Sequence edits in a nanobody designed against a flagellar biosynthesis protein

The target is a flagellar biosynthesis protein from Eubacteriales: MTKIGADFETLLKEQLDKNSGIDKNGGLQFSKHAKERVAQRGIELTPKLMTDLNNAVDKASKKGAKDIVVFDMLNAFIVNVPNKTVVTTMSGNEMRDNVFTNIDAAVIL

The starting nanobody, numbered sequentially like the target, is: EVQLQESGGGLVQAGGSLRLSCAASGSTSSIQVMGWYRQAPGKQREVVAVILRKGTTSYVDSVKGRFTISRDNAKNTVYLQMNSLKPEDTAVYYCNVIGNRGGYYMEWGKGTLVTVSS

Predicted starting complex, target first:
């Protein structure tokens, strides 16, 4: 039964990714809005960018920041620090993201 | 709606200084972050310096110690004091704001050219 084997492989991979403590996001989550903007803009979430974003969030957390903006060249990532969640990304004329946050800190990568 | 008007660009010799200014008008109470980006010929536009309403600043590593961003909240104006300029600082410099008025928005100025000759 090949489908039972494939399901097991999928579940095992998911568990290994979680148990390793090494996922590409480093615990940083992307909201549905942020994922859509990343895809729409062709932003490449490289391991280096994810490492840099996580480091910036960790530093901001130590300073008690709630919401921050992290700049990487042209892109701006709005991050909720307590939830470790990227709530949106910005690079041009942005109209609306329906987010009610105040930015406490800014980090340039 | 926010409108941005830059000034202060020009030609300067290496080692020299320039001060860029950007005045914001319109719905300025919604502005949370003001900053400067630059775009050198053949390169991607990059953030240079940003300043929060409460005065907190951040700089790209290549300009630390040479550039100082400041803002005058009463005039809704952001400044970039550029000292010890190098030819690699040659770029179009863009004023930028991030605000929140029923959602986040970003606005750009038209840019001002800075040329640093050796």
């Amino acid at each position: 039964m090949t489908k039972i084997g494939a399901d097991f492989e999928t579940l095992l991979k998911e568990q290994l990714d979680k148990n390793s403590g090494i996922d590409k996001n480093g615990g940083l989550q992307f909201s549905k809005h942020a994922k859509e903007r990343v895809a729409q803009r062709g932003i490449e979430l490289t391991p280096k960018l994810m490492t840099d974003l996580n480091n910036a969030v960790d530093k901001a957390s130590k300073k008690g920041a709630k919401d921050i903006v992290v700049f990487d060249m042209l892109n701006a990532f709005i991050v909720n620090v307590p939830n470790k969640t990227v709530v949106t990304t910005m690079s041009g004329n942005e109209m609306r993201d329906n987010v009610f946050t105040n930015i406490d800190a800014a980090v340039i990568l | 709606e926010v409108q941005l008007q830059e000034s202060g660009g020009g030609l300067v010799q290496a080692g020299g200084s320039l001060r860029l200014s950007c005045a914001a008008s319109g719905s300025t109470s919604s502005i949370q972050v003001m900053g400067w980006y630059r775009q050198a010929p053949g390169k991607q536009r990059e953030v240079v310096a940003v300043i929060l309403r409460k005065g907190t600043t951040s700089y790209v590593d290549s300009v630390k110690g040479r550039f100082t961003i400041s803002r005058d909240n009463a005039k809704n104006t952001v400044y970039l004091q550029m000292n010890s300029l190098k030819p690699e600082d040659t770029a179009v410099y863009y004023c930028n704001v991030i605000g929140n008025r029923g959602g986040y928005y970003m606005e750009w100025g038209k840019g001002t050219l800075v040329t640093v000759s050796s």

All structures and binding effects here are computed predictions, not experimental measurements.

The Q32W mutant is a poorer predicted binder than the starting sequence, which serves as the parent. In CDR1, Q32 hydrogen-bonds to target N102 and to the backbone of target T101 and I103. Tryptophan yields no reliable pose, perhaps because its bulky ring cannot reproduce the amide's bonding.

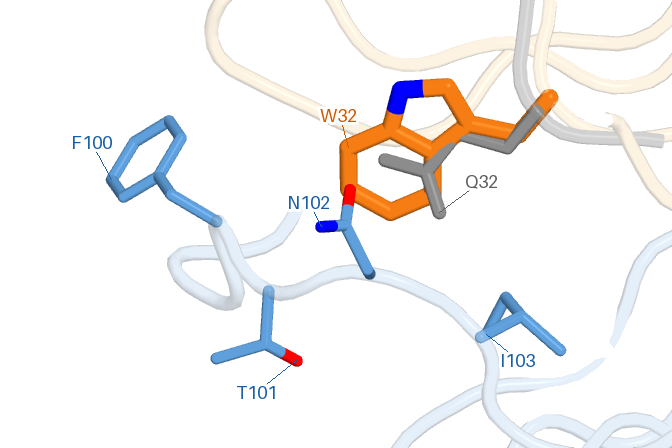
Q32W near target T101, N102 and I103, with the old side chain gray, the new one orange and target residues blue. Here and below, any dashes link polar atoms that lie close in one sampled model; the text follows the consensus of the predictions, so the two can differ.

Q32S is also predicted to impair binding, and the nanobody's placement is again uncertain. Serine is polar but probably too short to reach glutamine's partners, so Q32 stays.

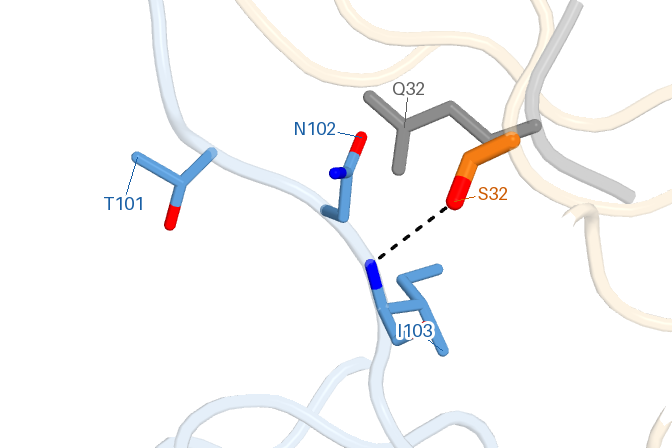
Q32S beside target T101, N102 and I103.

G102D, in CDR3, is predicted to improve binding. The glycine backbone hydrogen-bonds to target R96, whereas aspartate only grazes target R96, D97, N98 and F100. Binder Y104 gains a backbone hydrogen bond to target D97, so the benefit may be indirect. D102 joins the parent sequence.

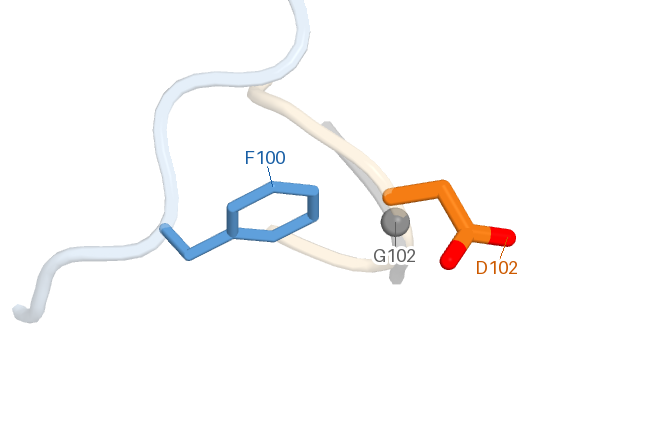
G102D beside target F100.

S58L, in CDR2, is predicted to be very harmful. Serine rests against target I108 and hydrogen-bonds to its backbone, while the mutant has no dependable pose. Leucine's side chain cannot form that bond, which may explain the loss.

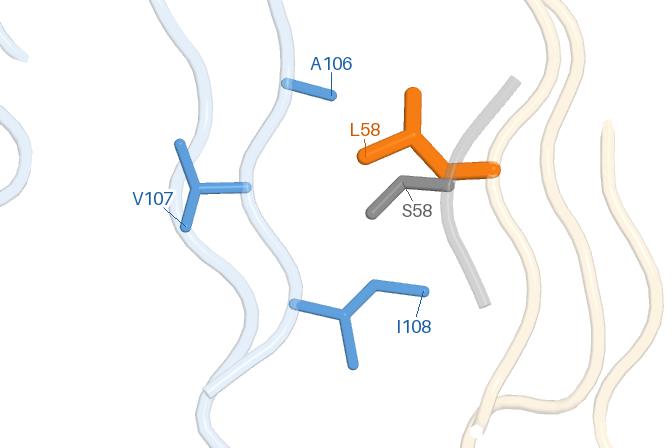
S58L with target A106, V107 and I108.

The CDR3 mutant M106Q is a much poorer predicted binder. The original methionine lies against target M90 and S91, and with glutamine the complex cannot be modelled confidently. A polar amide probably suits this surface less than a hydrophobic chain of similar length.

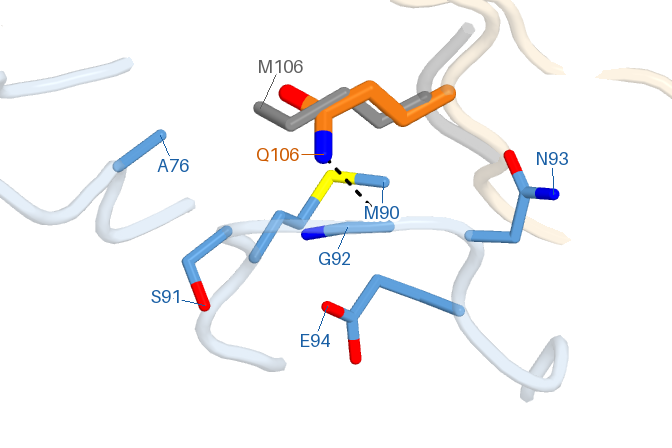
M106Q near target A76, M90 and S91.

I98F, also in CDR3, is predicted to impair binding. Isoleucine contacts target F71 and M90, whereas phenylalanine meets target I78, M90 and I103. Binder V33 switches from target I103 to F71, binder Y37 loses target F71, and binder Q32 loses its bond to the target T101 backbone. The larger ring appears to disturb its neighbours.

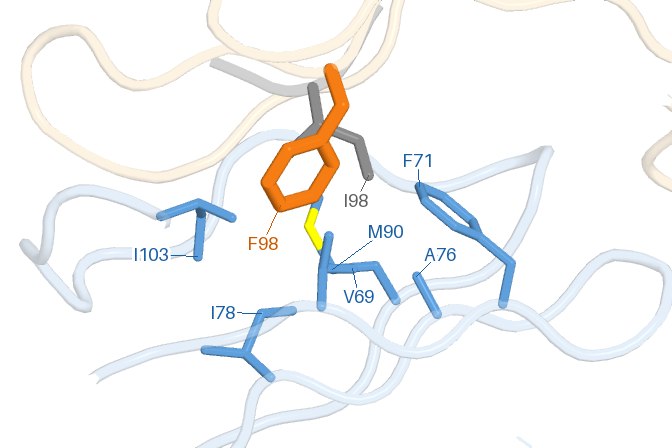
I98F among target F71, I78, M90 and I103.

Y104L, in CDR3, is predicted to improve binding greatly. Tyrosine contacts target I78, T88, M90, V99 and I103 and hydrogen-bonds to target D97 and T101. Leucine keeps the I78, M90 and V99 contacts, touches T101, and replaces the earlier bonds with backbone pairing to target V99, while binder N100 loses its bond to that residue. A smaller hydrophobic side chain may let the main chains align better. L104 is carried forward.

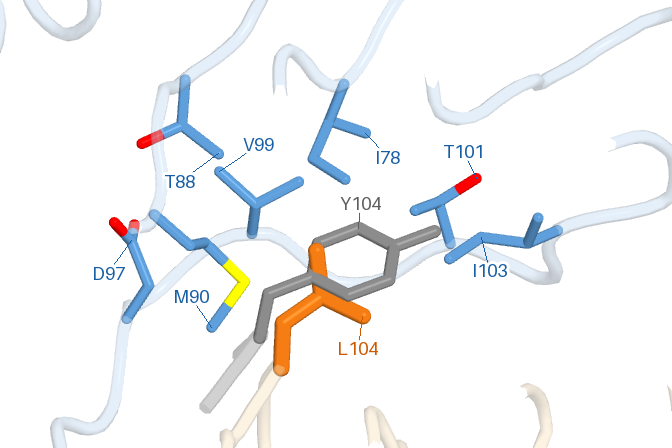
Y104L among target I78, M90, V99 and T101.

The S58R+N100T mutant is a better predicted binder and becomes the parent sequence. In CDR2, arginine lies against target A106 and I108 and bonds to the backbone of A106 instead of I108, despite the nearby positive charge of target K63. In CDR3, threonine preserves asparagine's bond to the target T101 backbone. Binder M106 and W108 gain backbone hydrogen bonds with target E94 and N93, respectively, while binder L52 loses contact with target D104, and binder L104 with target T101. Neither edit can be credited alone.

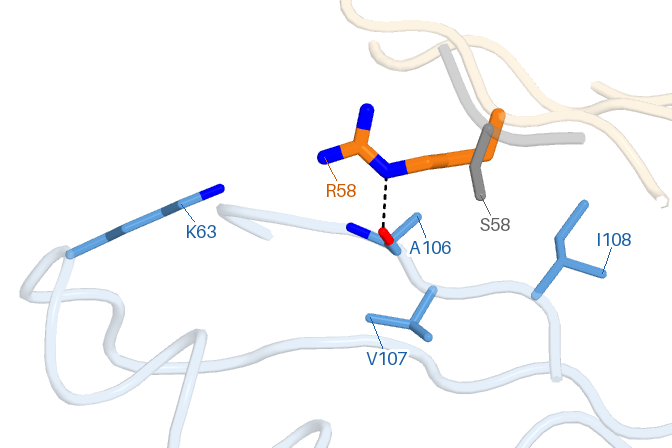
S58R near target K63, A106 and I108.

V50S, in CDR2, is predicted to impair binding severely. Valine sits against target F71, and serine leaves no trustworthy pose. A small hydroxyl group is probably a poor substitute for hydrophobic cover over this ring.

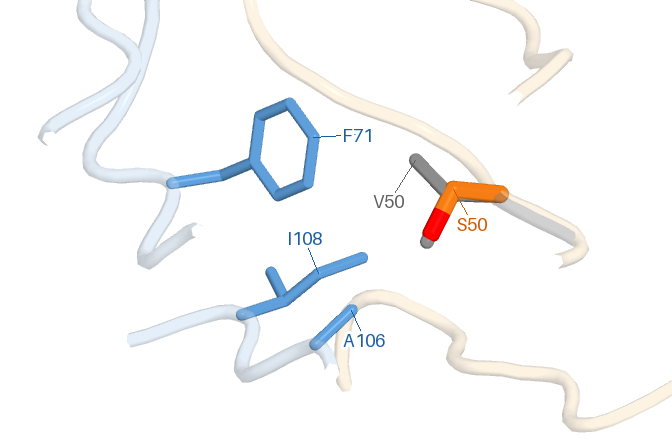
V50S laid onto the parent's pose, with target F71, A106 and I108.

T100V is predicted to be very harmful. The hydrogen bond to the target T101 backbone disappears, and valine only brushes target F100. Binder Q44 and W108 also lose their packing against target L74 and N93, respectively. Since valine resembles threonine in shape, and asparagine also makes the bond, the missing polar group is the likely cause.

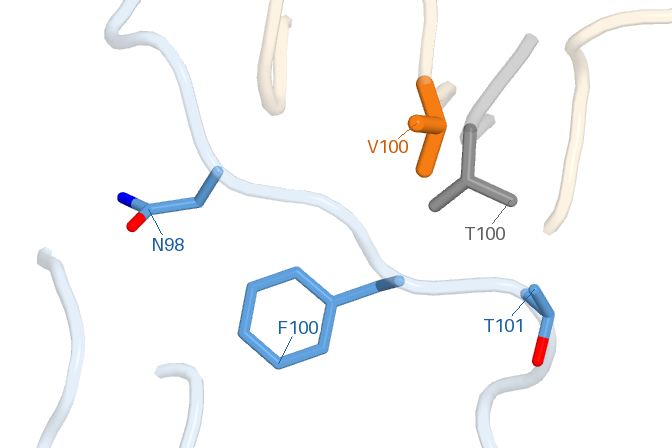
T100V beside target N98, F100 and T101.

R58W+M106H gives a much poorer predicted binder. In the parent sequence, R58 bonds to the target A106 backbone and M106 contacts target M90 and S91, but the mutant cannot be placed reliably. The result echoes S58L and M106Q, although the share due to each edit is unknown.

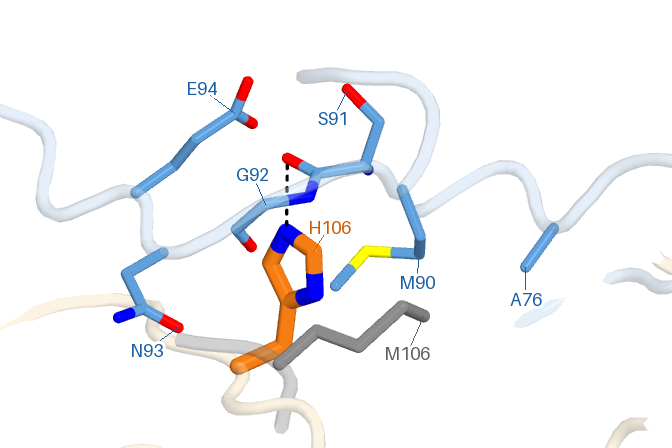
M106H near target M90, S91 and E94.

G103L+Y105M, in CDR3, is predicted to impair binding strongly. Glycine only skims the target from M95 to F100, whereas leucine rests on target M95 and D97. Methionine keeps tyrosine's contact with target M95. Binder T100 gains contact with target I103, but binder Q32 loses its bond to target T101 and its packing against N102, and binder Q44 leaves target L74. These distant losses may outweigh the added packing, though neither edit is isolated.

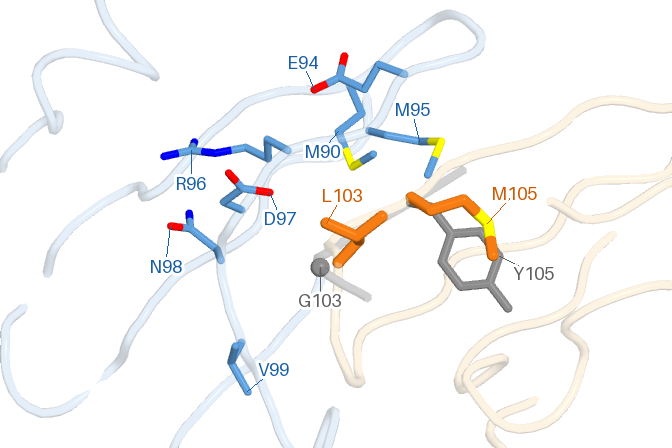
G103L+Y105M with target M90 and the stretch from E94 to V99.

Y105V is likewise predicted to be very harmful. Valine still touches target M95, and binder Q32 gains contact with target I103, but binder L104 loses both its packing and its backbone pairing with target V99. The short, branched side chain may shift the adjoining main chain.

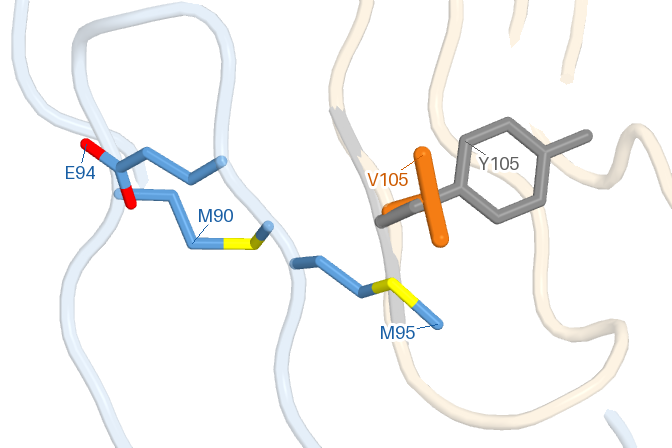
Y105V beside target M90, E94 and M95.

The I98R+L104I mutant is a far poorer predicted binder. In the parent sequence, I98 contacts target F71, while L104 contacts target I78, M90 and V99 and pairs with the backbone of target R96 and V99. No convincing pose emerges for the mutant. A charge in a hydrophobic patch, altered branching at position 104, or both could be responsible.

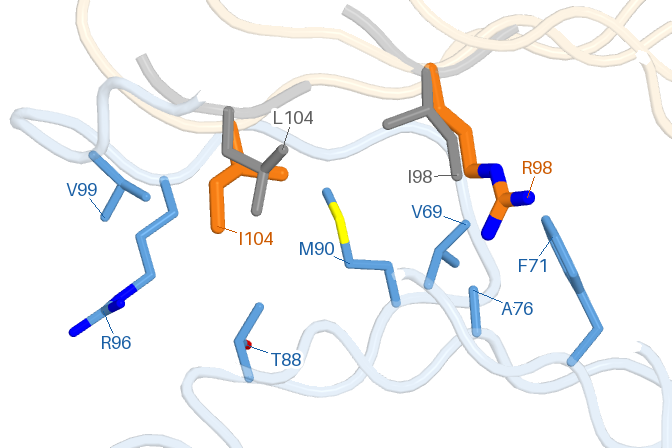
I98R+L104I laid onto the parent's pose, near target F71, M90, R96 and V99.

L104Q is predicted to impair binding greatly. Glutamine still reaches target I78 and M90 and adds F100, but loses the V99 contact and the backbone pairing with target R96 and V99. Binder Q32 gains target I103, while binder Q44 loses target L74. The amide seems to seat poorly in this hydrophobic site.

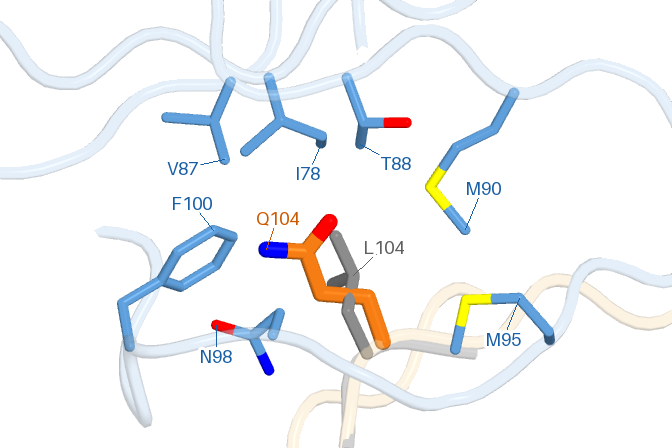
L104Q among target I78, M90 and F100.

M106Y is a much poorer predicted binder. Tyrosine retains the contacts with target M90 and S91, but its backbone pairs with target M95 instead of E94. Backbone bonds from binder R45 to target L74 and from binder L104 to target R96 disappear, as does the contact of binder Y105 with target M95. The rigid ring may push CDR3 out of alignment where flexible methionine fits.

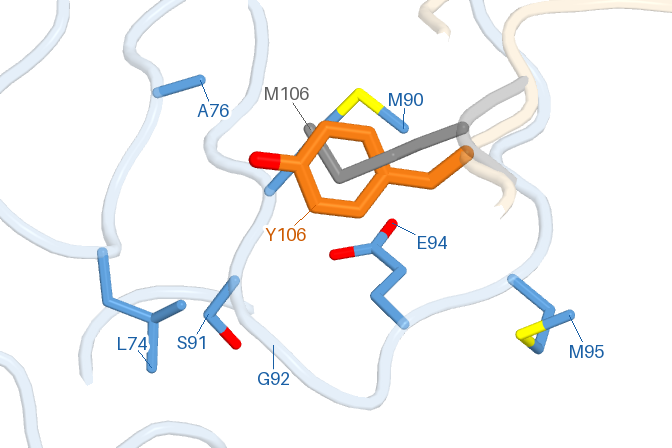
M106Y near target M90, S91, E94 and M95.

The best design overall is S58R+N100T+G102D+Y104L, a far better predicted binder than the starting nanobody, with a confidently modelled interface. Its sequence is: EVQLQESGGGLVQAGGSLRLSCAASGSTSSIQVMGWYRQAPGKQREVVAVILRKGTTRYVDSVKGRFTISRDNAKNTVYLQMNSLKPEDTAVYYCNVIGTRDGLYMEWGKGTLVTVSS

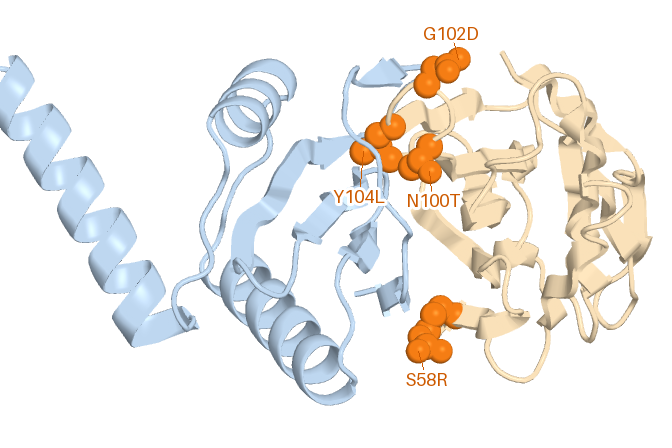
The whole final complex, with the target pale blue, the binder pale orange and side chains that differ from the start as orange spheres.

Against this target, the predictions favor closely fitted hydrophobic side chains combined with hydrogen bonds to the target backbone. Binder Y37, V47, V50 and I98 cover target F71, and framework residues including R45 and W108 meet target L74, although the framework positions are untested. In CDR3, leucine is preferred at 104, against target I78, M90 and V99, with tyrosine at 105 and methionine at 106, an arrangement that supports backbone pairing with target E94, R96 and V99.

At the binder's polar positions, the predictions favor glutamine at 32, aspartate at 102, and side chains at 58 and 100 that can bond to the target backbone, with arginine and threonine the best pair tried. They disfavor tryptophan or serine at 32, nonpolar replacements at 58 or 100, serine at 50, glutamine at 104 or 106, and aromatic rings at 98 or 106. Keeping a local contact is not enough to preserve predicted binding when backbone hydrogen bonds elsewhere are lost.